The target was an XRE family transcriptional regulator from Enhydrobacter aerosaccus.

Target sequence: MDMRKLVGRNVRRIRLKKGLTQEKLVDISGFSQQYISGLEQGNRNPTVVTVYEIANALGVSHLDLLRPPKRR

Starting nanobody (VHH) binder, numbered sequentially along the chain: QVQLVESGGGLVQPGGRLRLSCAASGFTSIPDVMQWYRQSPGTERELVAAIQSLSGFPDYGDSVKGRFTISRDNAKTTVYLEMNSLKPEDTATYYCSARVGLTKYWGRGTQVTVSS

This is the structural model for those sequences.
Amino acid sequence: MDMRKLVGRNVRRIRLKKGLTQEKLVDISGFSQQYISGLEQGNRNPTVVTVYEIANALGVSHLDLLRPPKRR
Amino acid sequence: QVQLVESGGGLVQPGGRLRLSCAASGFTSIPDVMQWYRQSPGTERELVAAIQSLSGFPDYGDSVKGRFTISRDNAKTTVYLEMNSLKPEDTATYYCSARVGLTKYWGRGTQVTVSS
């Protein structure tokens, strides 16, 4: 299990569910476009605190960003 | 009453430096993030820099990366923007912003003019 891809997938899923563009998440969160894009692609290794900060910007629990994918 | 007050703006020559300050008061909790934006007449407001209160993680817009530095005091109520190697393109009104939960607060802005 690649935890970076898991977090990135959850960030993208929740962002889209809330109808937000990456640009809007950049604005809300204060993380750069480059950081948000890389995070969603699984190319960033965020700290636990950063996961919390992103979740806070999305209005969800950091636990939602760590939730495992459904089995196929 | 929530208040964000910017200071430190002014007129500077190209290649110069300035330090902006934003003092936050009236918040019942420390903001989650404090940010600097800028806007020139006829343009959309642009995110310049941000610093996360919990982690202290700084992030920057591409146009200022390497030239500007965001920082904060130990009490996390004042945020600074050190602006180095200033260019005429940096001329704008600079606004401080703070987010608490999903609510964003704005200062009135301070003018920075970079001119020969």
């Amino acid at each position: 299990m690649d935890m970076r891809k898991l977090v990135g997938r959850n960030v993208r899923r929740i962002r889209l569910k809330k109808g937000l563009t990456q640009e809007k998440l950049v604005d809300i969160s204060g993380f750069s476009q480059q950081y948000i894009s890389g995070l969603e692609q699984g190319n960033r290794n965020p700290t636990v605190v950063t996961v919390y900060e992103i979740a806070n910007a999305l209005g969800v629990s950091h636990l939602d960003l760590l939730r495992p994918p459904k089995r196929r | 009453q929530v208040q964000l007050v910017e200071s430190g703006g002014g007129l500077v020559q190209p290649g110069g430096r300035l330090r902006l300050s934003c003092a936050a008061s009236g918040f019942t909790s420390i903001p989650d993030v404090m940010q600097w934006y800028r806007q020139s007449p006829g343009t959309e407001r642009e995110l310049v820099a941000a610093i996360q209160s919990l982690s202290g993680f700084p992030d920057y817009g591409d146009s200022v990366k390497g030239r500007f530095t965001i920082s904060r005091d130990n009490a996390k109520t004042t945020v600074y923007l050190e602006m180095n190697s200033l260019k005429p393109e940096d001329t704008a009104t600079y606004y401080c912003s703070a987010r608490v939960g999903l609510t964003k607060y704005w200062g009135r802005g301070t003018q920075v003019t970079v001119s020969s």

All structures and binding outcomes described here were predicted by computation, and none was measured experimentally.

## Variant 1: Gln35Leu

The CDR1 mutation Gln35Leu outperformed the starting design in silico and was carried forward. The glutamine had formed a hydrogen bond with the backbone of target Asp27, whereas the leucine only grazed target Asp27 and Gly30. Binder Leu47 also came to rest against target Gly30. The hydrogen bond was apparently dispensable, and the benefit may have come from closer packing nearby.

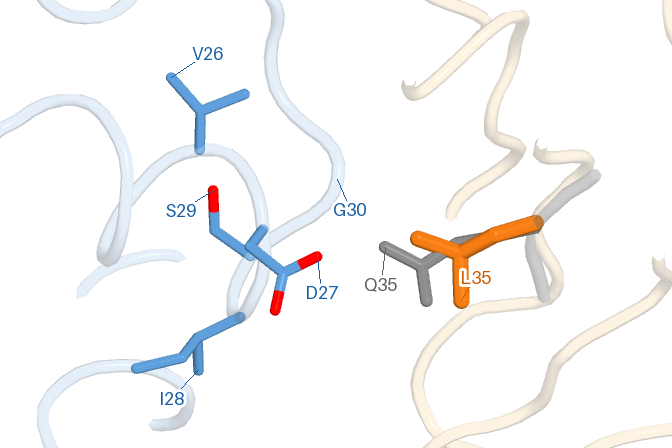
Gln35Leu is shown beside target residues Val26 to Gly30, with the old side chain in gray, the new one in orange and the target's residues in blue. Here and below, any dashes link polar atoms that lie close in one sampled model; only those that persist from model to model count as bonds in the text.

## Variant 2: Val33Glu

With Val33Glu in CDR1, the binder greatly underperformed the best design so far in silico. The valine had lightly touched target Ile28, Ser29 and Gly30, but the glutamate variant could not be placed reliably on the target. A carboxylate may have been costly to bury beside this uncharged stretch, and valine was retained.

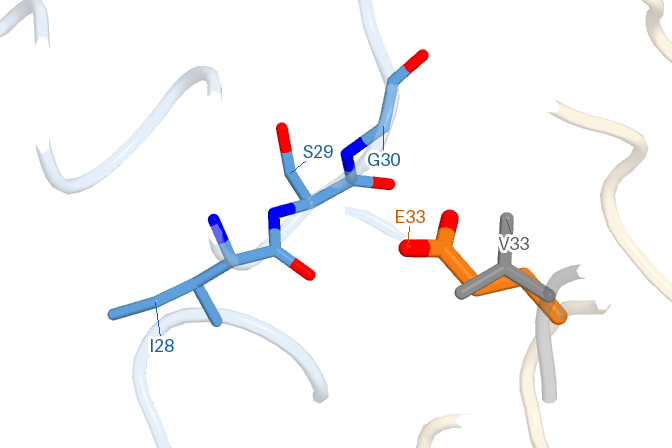
Val33Glu is shown with target Ile28, Ser29 and Gly30.

## Variant 3: Gln52Ile, Phe57Tyr, Leu102Arg

Gln52Ile and Phe57Tyr in CDR2, combined with Leu102Arg in CDR3, underperformed by a wide margin and were discarded. Binder Gln52 had hydrogen-bonded to the backbone of target Ser29 while lying against target Phe31 and Glu53. Binder Phe57 had contacted target Phe31 and Tyr35, and binder Leu102 had brushed target Asn56 and Ala57. No dependable binding mode was predicted for the variant. Isoleucine cannot supply the glutamine's hydrogen bond, but its effect could not be separated from those of the other mutations.

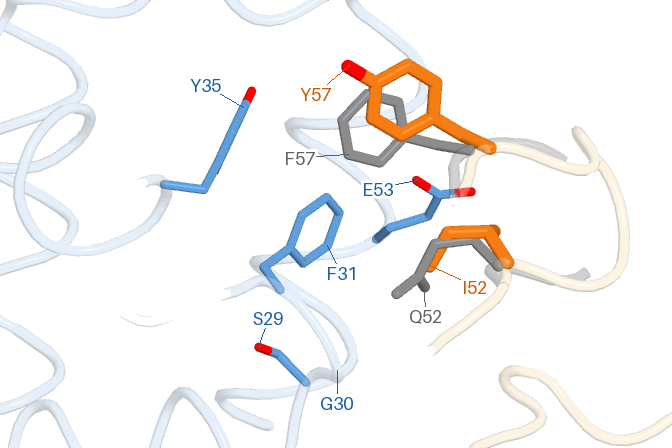
Gln52Ile and Phe57Tyr are laid onto the earlier design's pose, near target Ser29, Phe31, Tyr35 and Glu53.

## Variant 4: Asp59Leu

Asp59Leu in CDR2 strongly underperformed in silico and was not kept. The aspartate had rested against target Phe31 and Ser32, hydrogen-bonding to the serine's backbone and side chain. Leucine contacted target Gly30, Phe31 and Ser32 without those bonds. Elsewhere, binder Leu47 lost its packing with target Val26 and Gly30, and binder Asp62 lost a hydrogen bond to target Gln34. These wider losses suggested that the bulkier side chain had shifted the neighbouring framework away from the target.

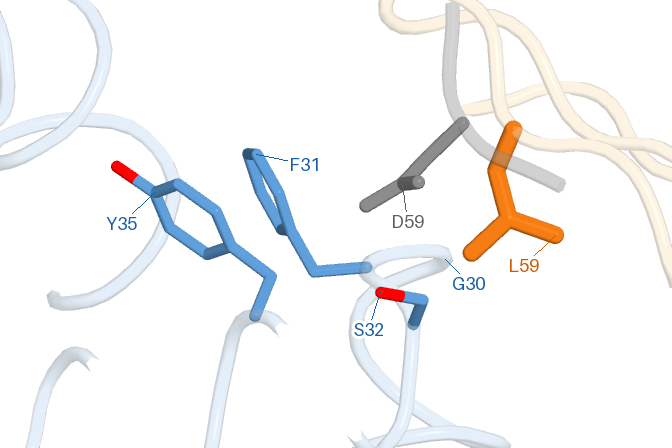
Asp59Leu appears beside target Gly30, Phe31, Ser32 and Tyr35.

## Variant 5: Ser55Ala

The CDR2 variant Ser55Ala greatly underperformed the best design so far, which remained unchanged. The serine had hydrogen-bonded to target Glu53 through both its backbone and its hydroxyl. With alanine, the predicted complex became uncertain. Since the mutation removed only the hydroxyl, that group probably helped to anchor the loop on the target carboxylate.

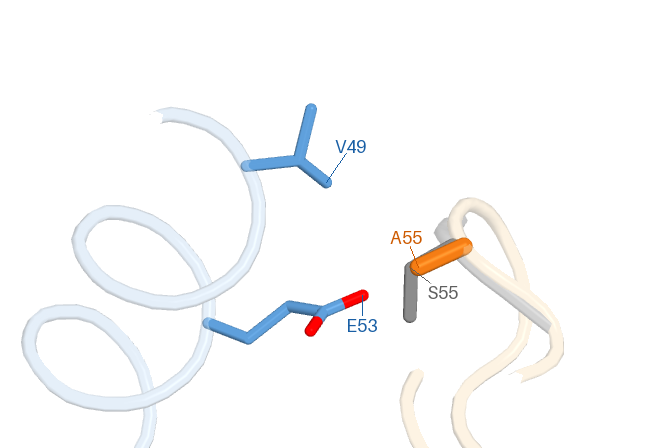
Ser55Ala is superimposed on the earlier design's pose, with target Val49 and Glu53.

## Variant 6: Asp32Val, Ser53Leu, Phe57Lys

Together, Asp32Val in CDR1 and Ser53Leu and Phe57Lys in CDR2 outperformed the best design so far in silico, and all were carried forward with Gln35Leu. Binder Asp32, although hydrogen-bonded to target Asn56 in the starting design, had no persistent contact by this stage. Its replacement, valine, settled against target Glu53 and Asn56. Binder position 53 did not engage the target consistently as either serine or leucine. Binder Lys57 preserved the phenylalanine's contacts with target Phe31 and Tyr35, plausibly by laying its long aliphatic chain along the rings.

Elsewhere, binder Arg99 gained a hydrogen bond to target Asn56, and binder Leu102 gained packing with target Gly59. Contacts were lost between binder Leu47 and target Gly30, and between binder Leu54 and target Val49. Removing a negative charge near target Glu53 may have helped, but no mutation could be credited individually.

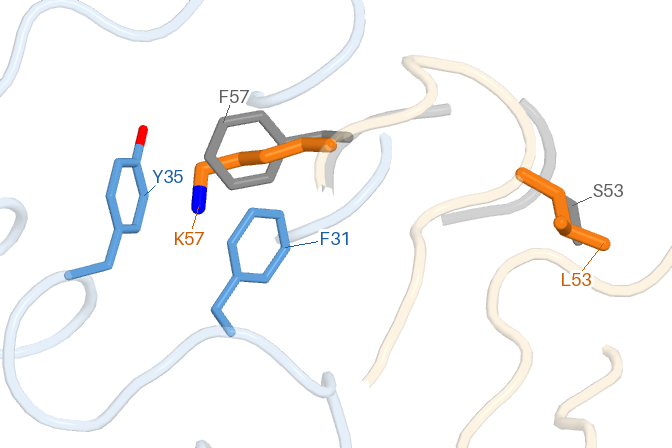
Phe57Lys and Ser53Leu are shown with target Phe31 and Tyr35.

## Variant 7: Gln52Phe

Introducing Gln52Phe into CDR2 gave a variant that underperformed heavily and was set aside. The glutamine had combined a hydrogen bond to the target Ser29 backbone with packing against target Phe31 and Glu53. Phenylalanine yielded no trustworthy model of the complex. Its ring offers no equivalent hydrogen bond and may also have been too large for the space.

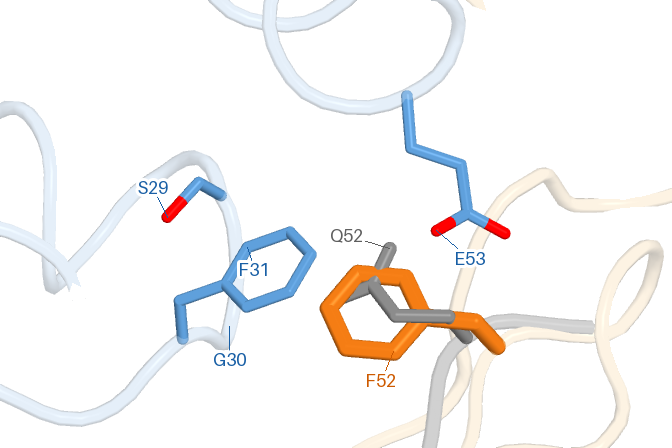
Gln52Phe is drawn among target Ser29, Gly30, Phe31 and Glu53.

## Variant 8: Gln52Arg, Asp59Tyr, Leu102Gly

The combination of Gln52Arg and Asp59Tyr in CDR2 with Leu102Gly in CDR3 greatly underperformed in silico and was dropped. Previously, binder Gln52 and Asp59 had hydrogen-bonded to target Ser29 and Ser32, respectively, and both had contacted target Phe31. Binder Leu102 had lain against target Gly59. The variant's position on the target was unresolved. Larger side chains could have crowded the target loop, and glycine could have loosened CDR3, but these effects were not isolated.

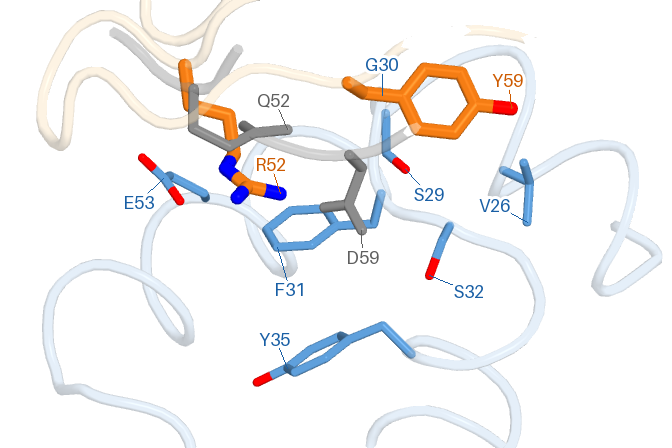
Gln52Arg and Asp59Tyr appear with target residues including Ser29, Phe31, Ser32 and Glu53.

## Variant 9: Val33Thr

Val33Thr in CDR1 roughly matched the best design so far in silico, and valine stayed in place. The valine had made glancing contact with target Ile28 and Ser29, while threonine brushed only the serine. The two side chains have similar sizes and branched shapes, which probably explained why the exchange mattered little.

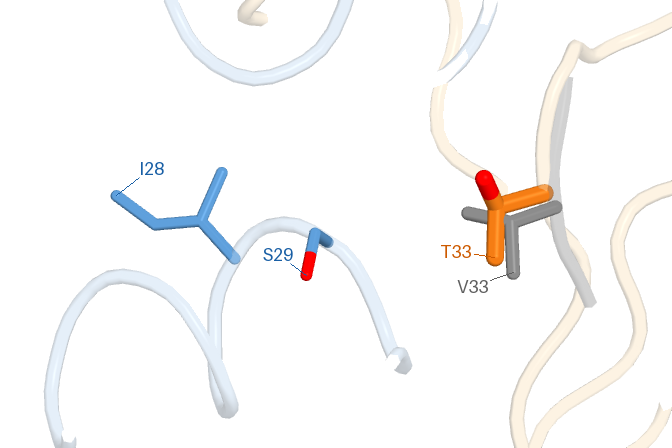
Val33Thr is shown next to target Ile28 and Ser29.

## Variant 10: Ser55Tyr

A binder carrying Ser55Tyr in CDR2 underperformed by a large margin and was not retained. Where serine had held target Glu53 through backbone and side-chain hydrogen bonds, tyrosine left no reliably predicted interface. Tyrosine also has a hydroxyl, but carries it much farther from the backbone, probably too far to reproduce the serine's geometry.

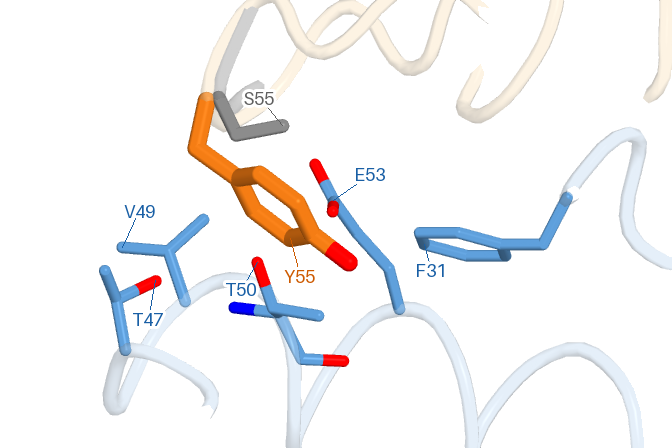
Ser55Tyr is overlaid on the earlier design's pose, near target Phe31, Thr47, Val49, Thr50 and Glu53.

## Variant 11: Leu54Phe

In silico, the CDR2 mutation Leu54Phe strongly underperformed the best design so far, so leucine was kept. Both the leucine and the phenylalanine leaned against Tyr52 on a target helix. The contacts therefore did not explain the result.

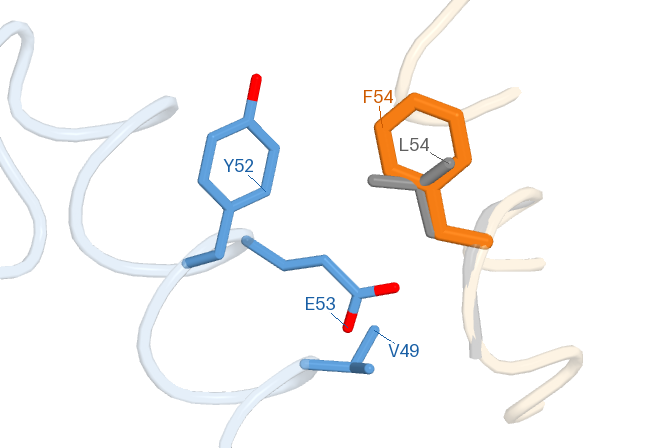
Leu54Phe is drawn with target Val49, Tyr52 and Glu53.

## Variant 12: Leu54Ala

Leu54Ala, at the same CDR2 position, greatly underperformed and was discarded. Leucine had provided a hydrophobic contact with target Tyr52, whereas the alanine variant had no well-defined placement. A methyl group was probably too short to reach the ring. Taken with the phenylalanine result, this suggested a preference for leucine's particular size and shape.

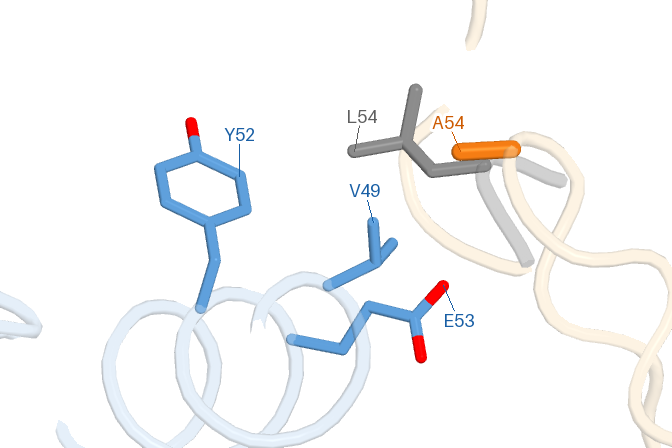
Leu54Ala is laid onto the earlier design's pose, beside target Val49, Tyr52 and Glu53.

## Variant 13: Ser55His, Arg99Asp, Gly101Gln

When Ser55His in CDR2 was combined with Arg99Asp and Gly101Gln in CDR3, the variant underperformed severely in silico and was not adopted. Binder Ser55 had hydrogen-bonded to target Glu53, and binder Gly101 had grazed target Asn56. Binder Arg99 had stretched across target Ile28 and Ala57, hydrogen-bonding to the Ile28 backbone and to target Asn56. No convincing complex emerged after mutation. Aspartate lacks arginine's reach and side-chain donors, although replacing the serine might have been enough, given the earlier results at binder position 55.

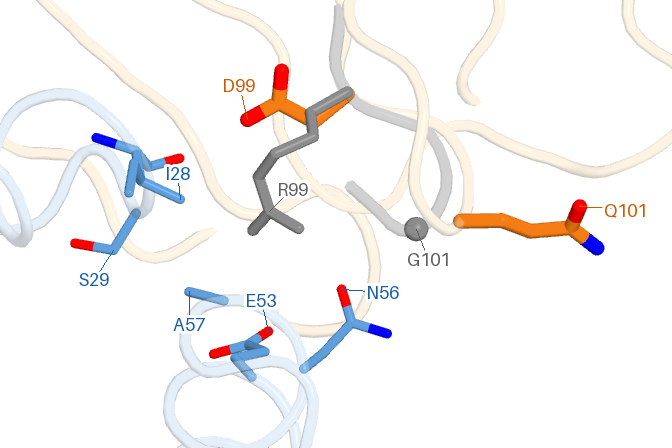
Arg99Asp and Gly101Gln are superimposed on the earlier design's pose, with target Ile28, Ser29, Glu53, Asn56 and Ala57.

## Variant 14: Ala50Pro

Ala50Pro in CDR2 greatly underperformed the best design so far and was rejected. The alanine had sat against target Gly30, where the absence of a side chain allows a close approach. With proline, the binder's orientation was uncertain. Proline restricts the backbone and removes its amide hydrogen, so it may have distorted this part of the nanobody.

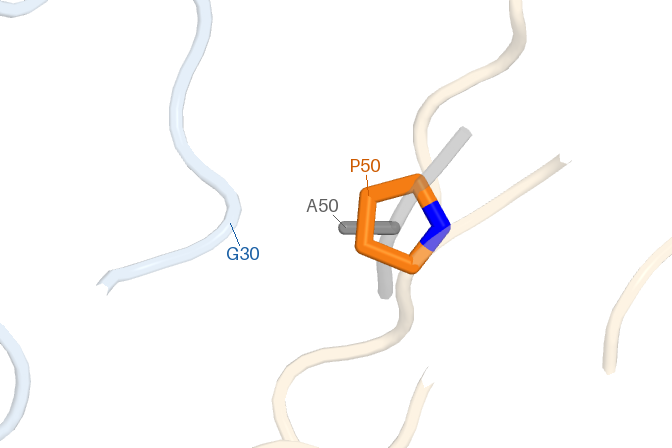
Ala50Pro is shown with target Gly30.

## Variant 15: Asp59Ala

With Asp59Ala in CDR2, the binder outperformed the best design so far in silico, and the mutation was carried forward. Alanine maintained the packing against target Phe31 and Ser32 but gave up the aspartate's hydrogen bonds to that serine. Those bonds may not have repaid the cost of removing water from a charged group. Leucine had also lacked them and had fared much worse, which suggested that small size mattered beside this target loop.

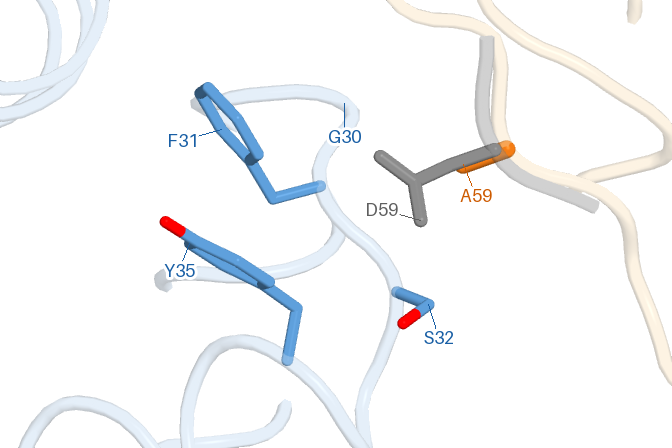
Asp59Ala appears beside target Gly30, Phe31, Ser32 and Tyr35.

## Variant 16: Gly101Leu

The CDR3 variant Gly101Leu underperformed heavily in silico, and glycine was retained. Either residue made only marginal contact with target Asn56, but in the variant, binder framework residue Tyr37 lost its packing against target Asp27. The local contacts offered little explanation, though glycine may have permitted a loop conformation that seated the rest of the binder better.

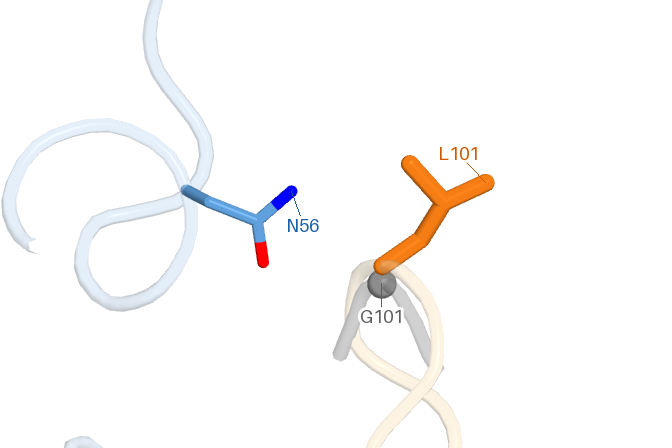
Gly101Leu is drawn with target Asn56.

## Variant 17: Val33Met, Ala50His, Arg99Met

Val33Met, Ala50His and Arg99Met, one in each CDR, together underperformed by a wide margin and were dropped. Binder Val33 had skimmed target Ile28 to Gly30, binder Ala50 had abutted target Gly30, and binder Arg99 had engaged target Ile28, Asn56 and Ala57. The variant could not be positioned with any certainty. Methionine cannot replace arginine's hydrogen bonds, and added bulk at binder positions 33 and 50 may have obstructed the target loop, but each mutation's share was unknown.

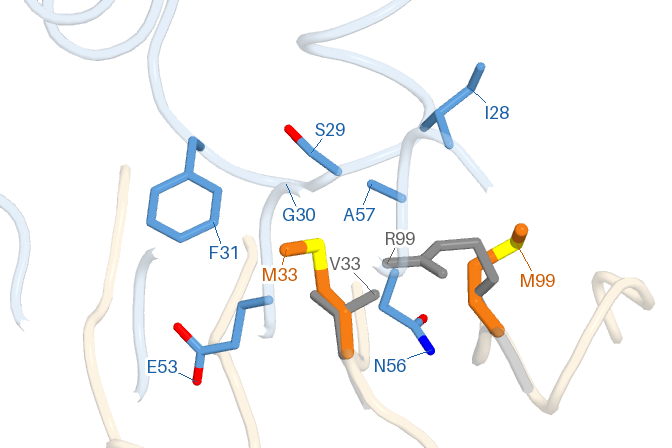
Arg99Met and Val33Met are overlaid on the earlier design's pose, near target residues including Ile28, Gly30, Asn56 and Ala57.

## Variant 18: Ala50Val, Gln52Tyr, Lys57Asn

The CDR2 mutations Ala50Val, Gln52Tyr and Lys57Asn jointly underperformed the best design so far by a large margin in silico and were not kept. Binder Ala50 had contacted target Gly30, binder Gln52 had engaged target Ser29, Phe31 and Glu53, and binder Lys57 had lain along target Phe31 and Tyr35. As with every other variant that replaced binder Gln52, no reliable complex was predicted. Losing the glutamine was thus a plausible cause, although the other mutations could have contributed.

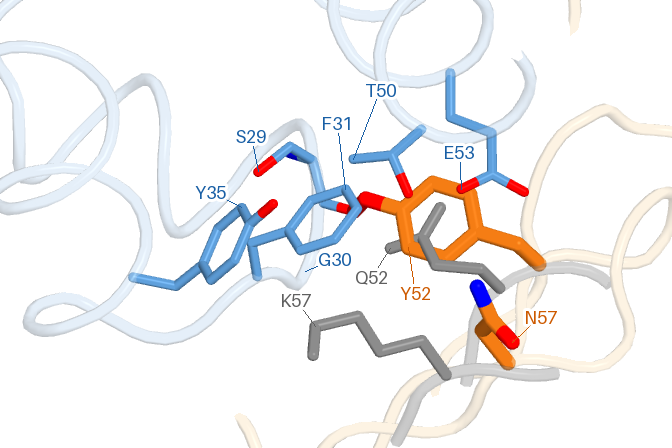
Gln52Tyr and Lys57Asn are shown with target residues including Ser29, Phe31, Tyr35 and Glu53.

## Final design and target preferences

The best design overall was variant 15, which carried Asp32Val, Gln35Leu, Ser53Leu, Phe57Lys and Asp59Ala. It greatly outperformed the starting design in silico, and its interface was predicted with confidence.

Final sequence: QVQLVESGGGLVQPGGRLRLSCAASGFTSIPVVMLWYRQSPGTERELVAAIQLLSGKPAYGDSVKGRFTISRDNAKTTVYLEMNSLKPEDTATYYCSARVGLTKYWGRGTQVTVSS

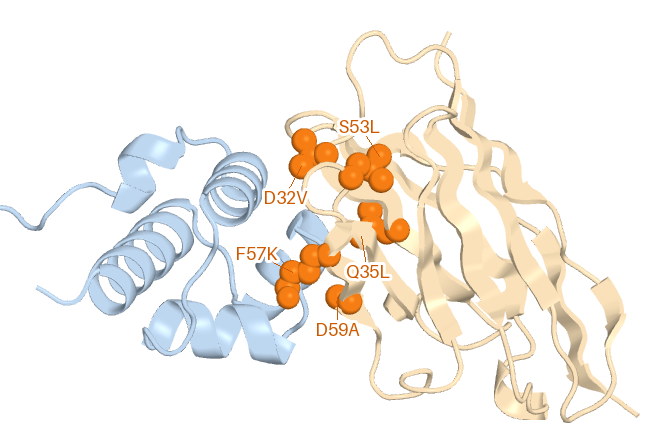
The whole final complex is shown with the target in pale blue, the binder in pale orange and the side chains that differ from the start as orange spheres.

The predictions favored a binder that fitted closely around the target's Gly30 to Ser32 loop and hydrogen-bonded to the nearby helices. In CDR2, this meant small side chains at positions 50 and 59 against the loop, glutamine at 52 for the target Ser29 backbone, leucine at 54 for target Tyr52 and serine at 55 for target Glu53. Binder Lys57 against target Phe31 and Tyr35, and binder Val32 against target Glu53 and Asn56, were favored as part of a group with Leu53. In CDR1, leucine was preferred to glutamine at position 35, and position 33 accepted valine or threonine.

The rest of the modelled interface depended on binder Arg99 spanning target Ile28, Asn56 and Ala57, and binder Leu102 meeting target Gly59, although neither was mutated alone. Target Asp27 was held by hydrogen bonds from binder Tyr37 and Lys104 and by a salt bridge with the lysine; these binder residues were never varied.

The predictions disfavored glutamate at binder position 33, proline at 50, leucine at 59 or 101, and every replacement tried for binder Gln52, Leu54 and Ser55. Overall, they favored keeping the hydrogen bonds to target Ser29 and Glu53 while avoiding added bulk against the target loop.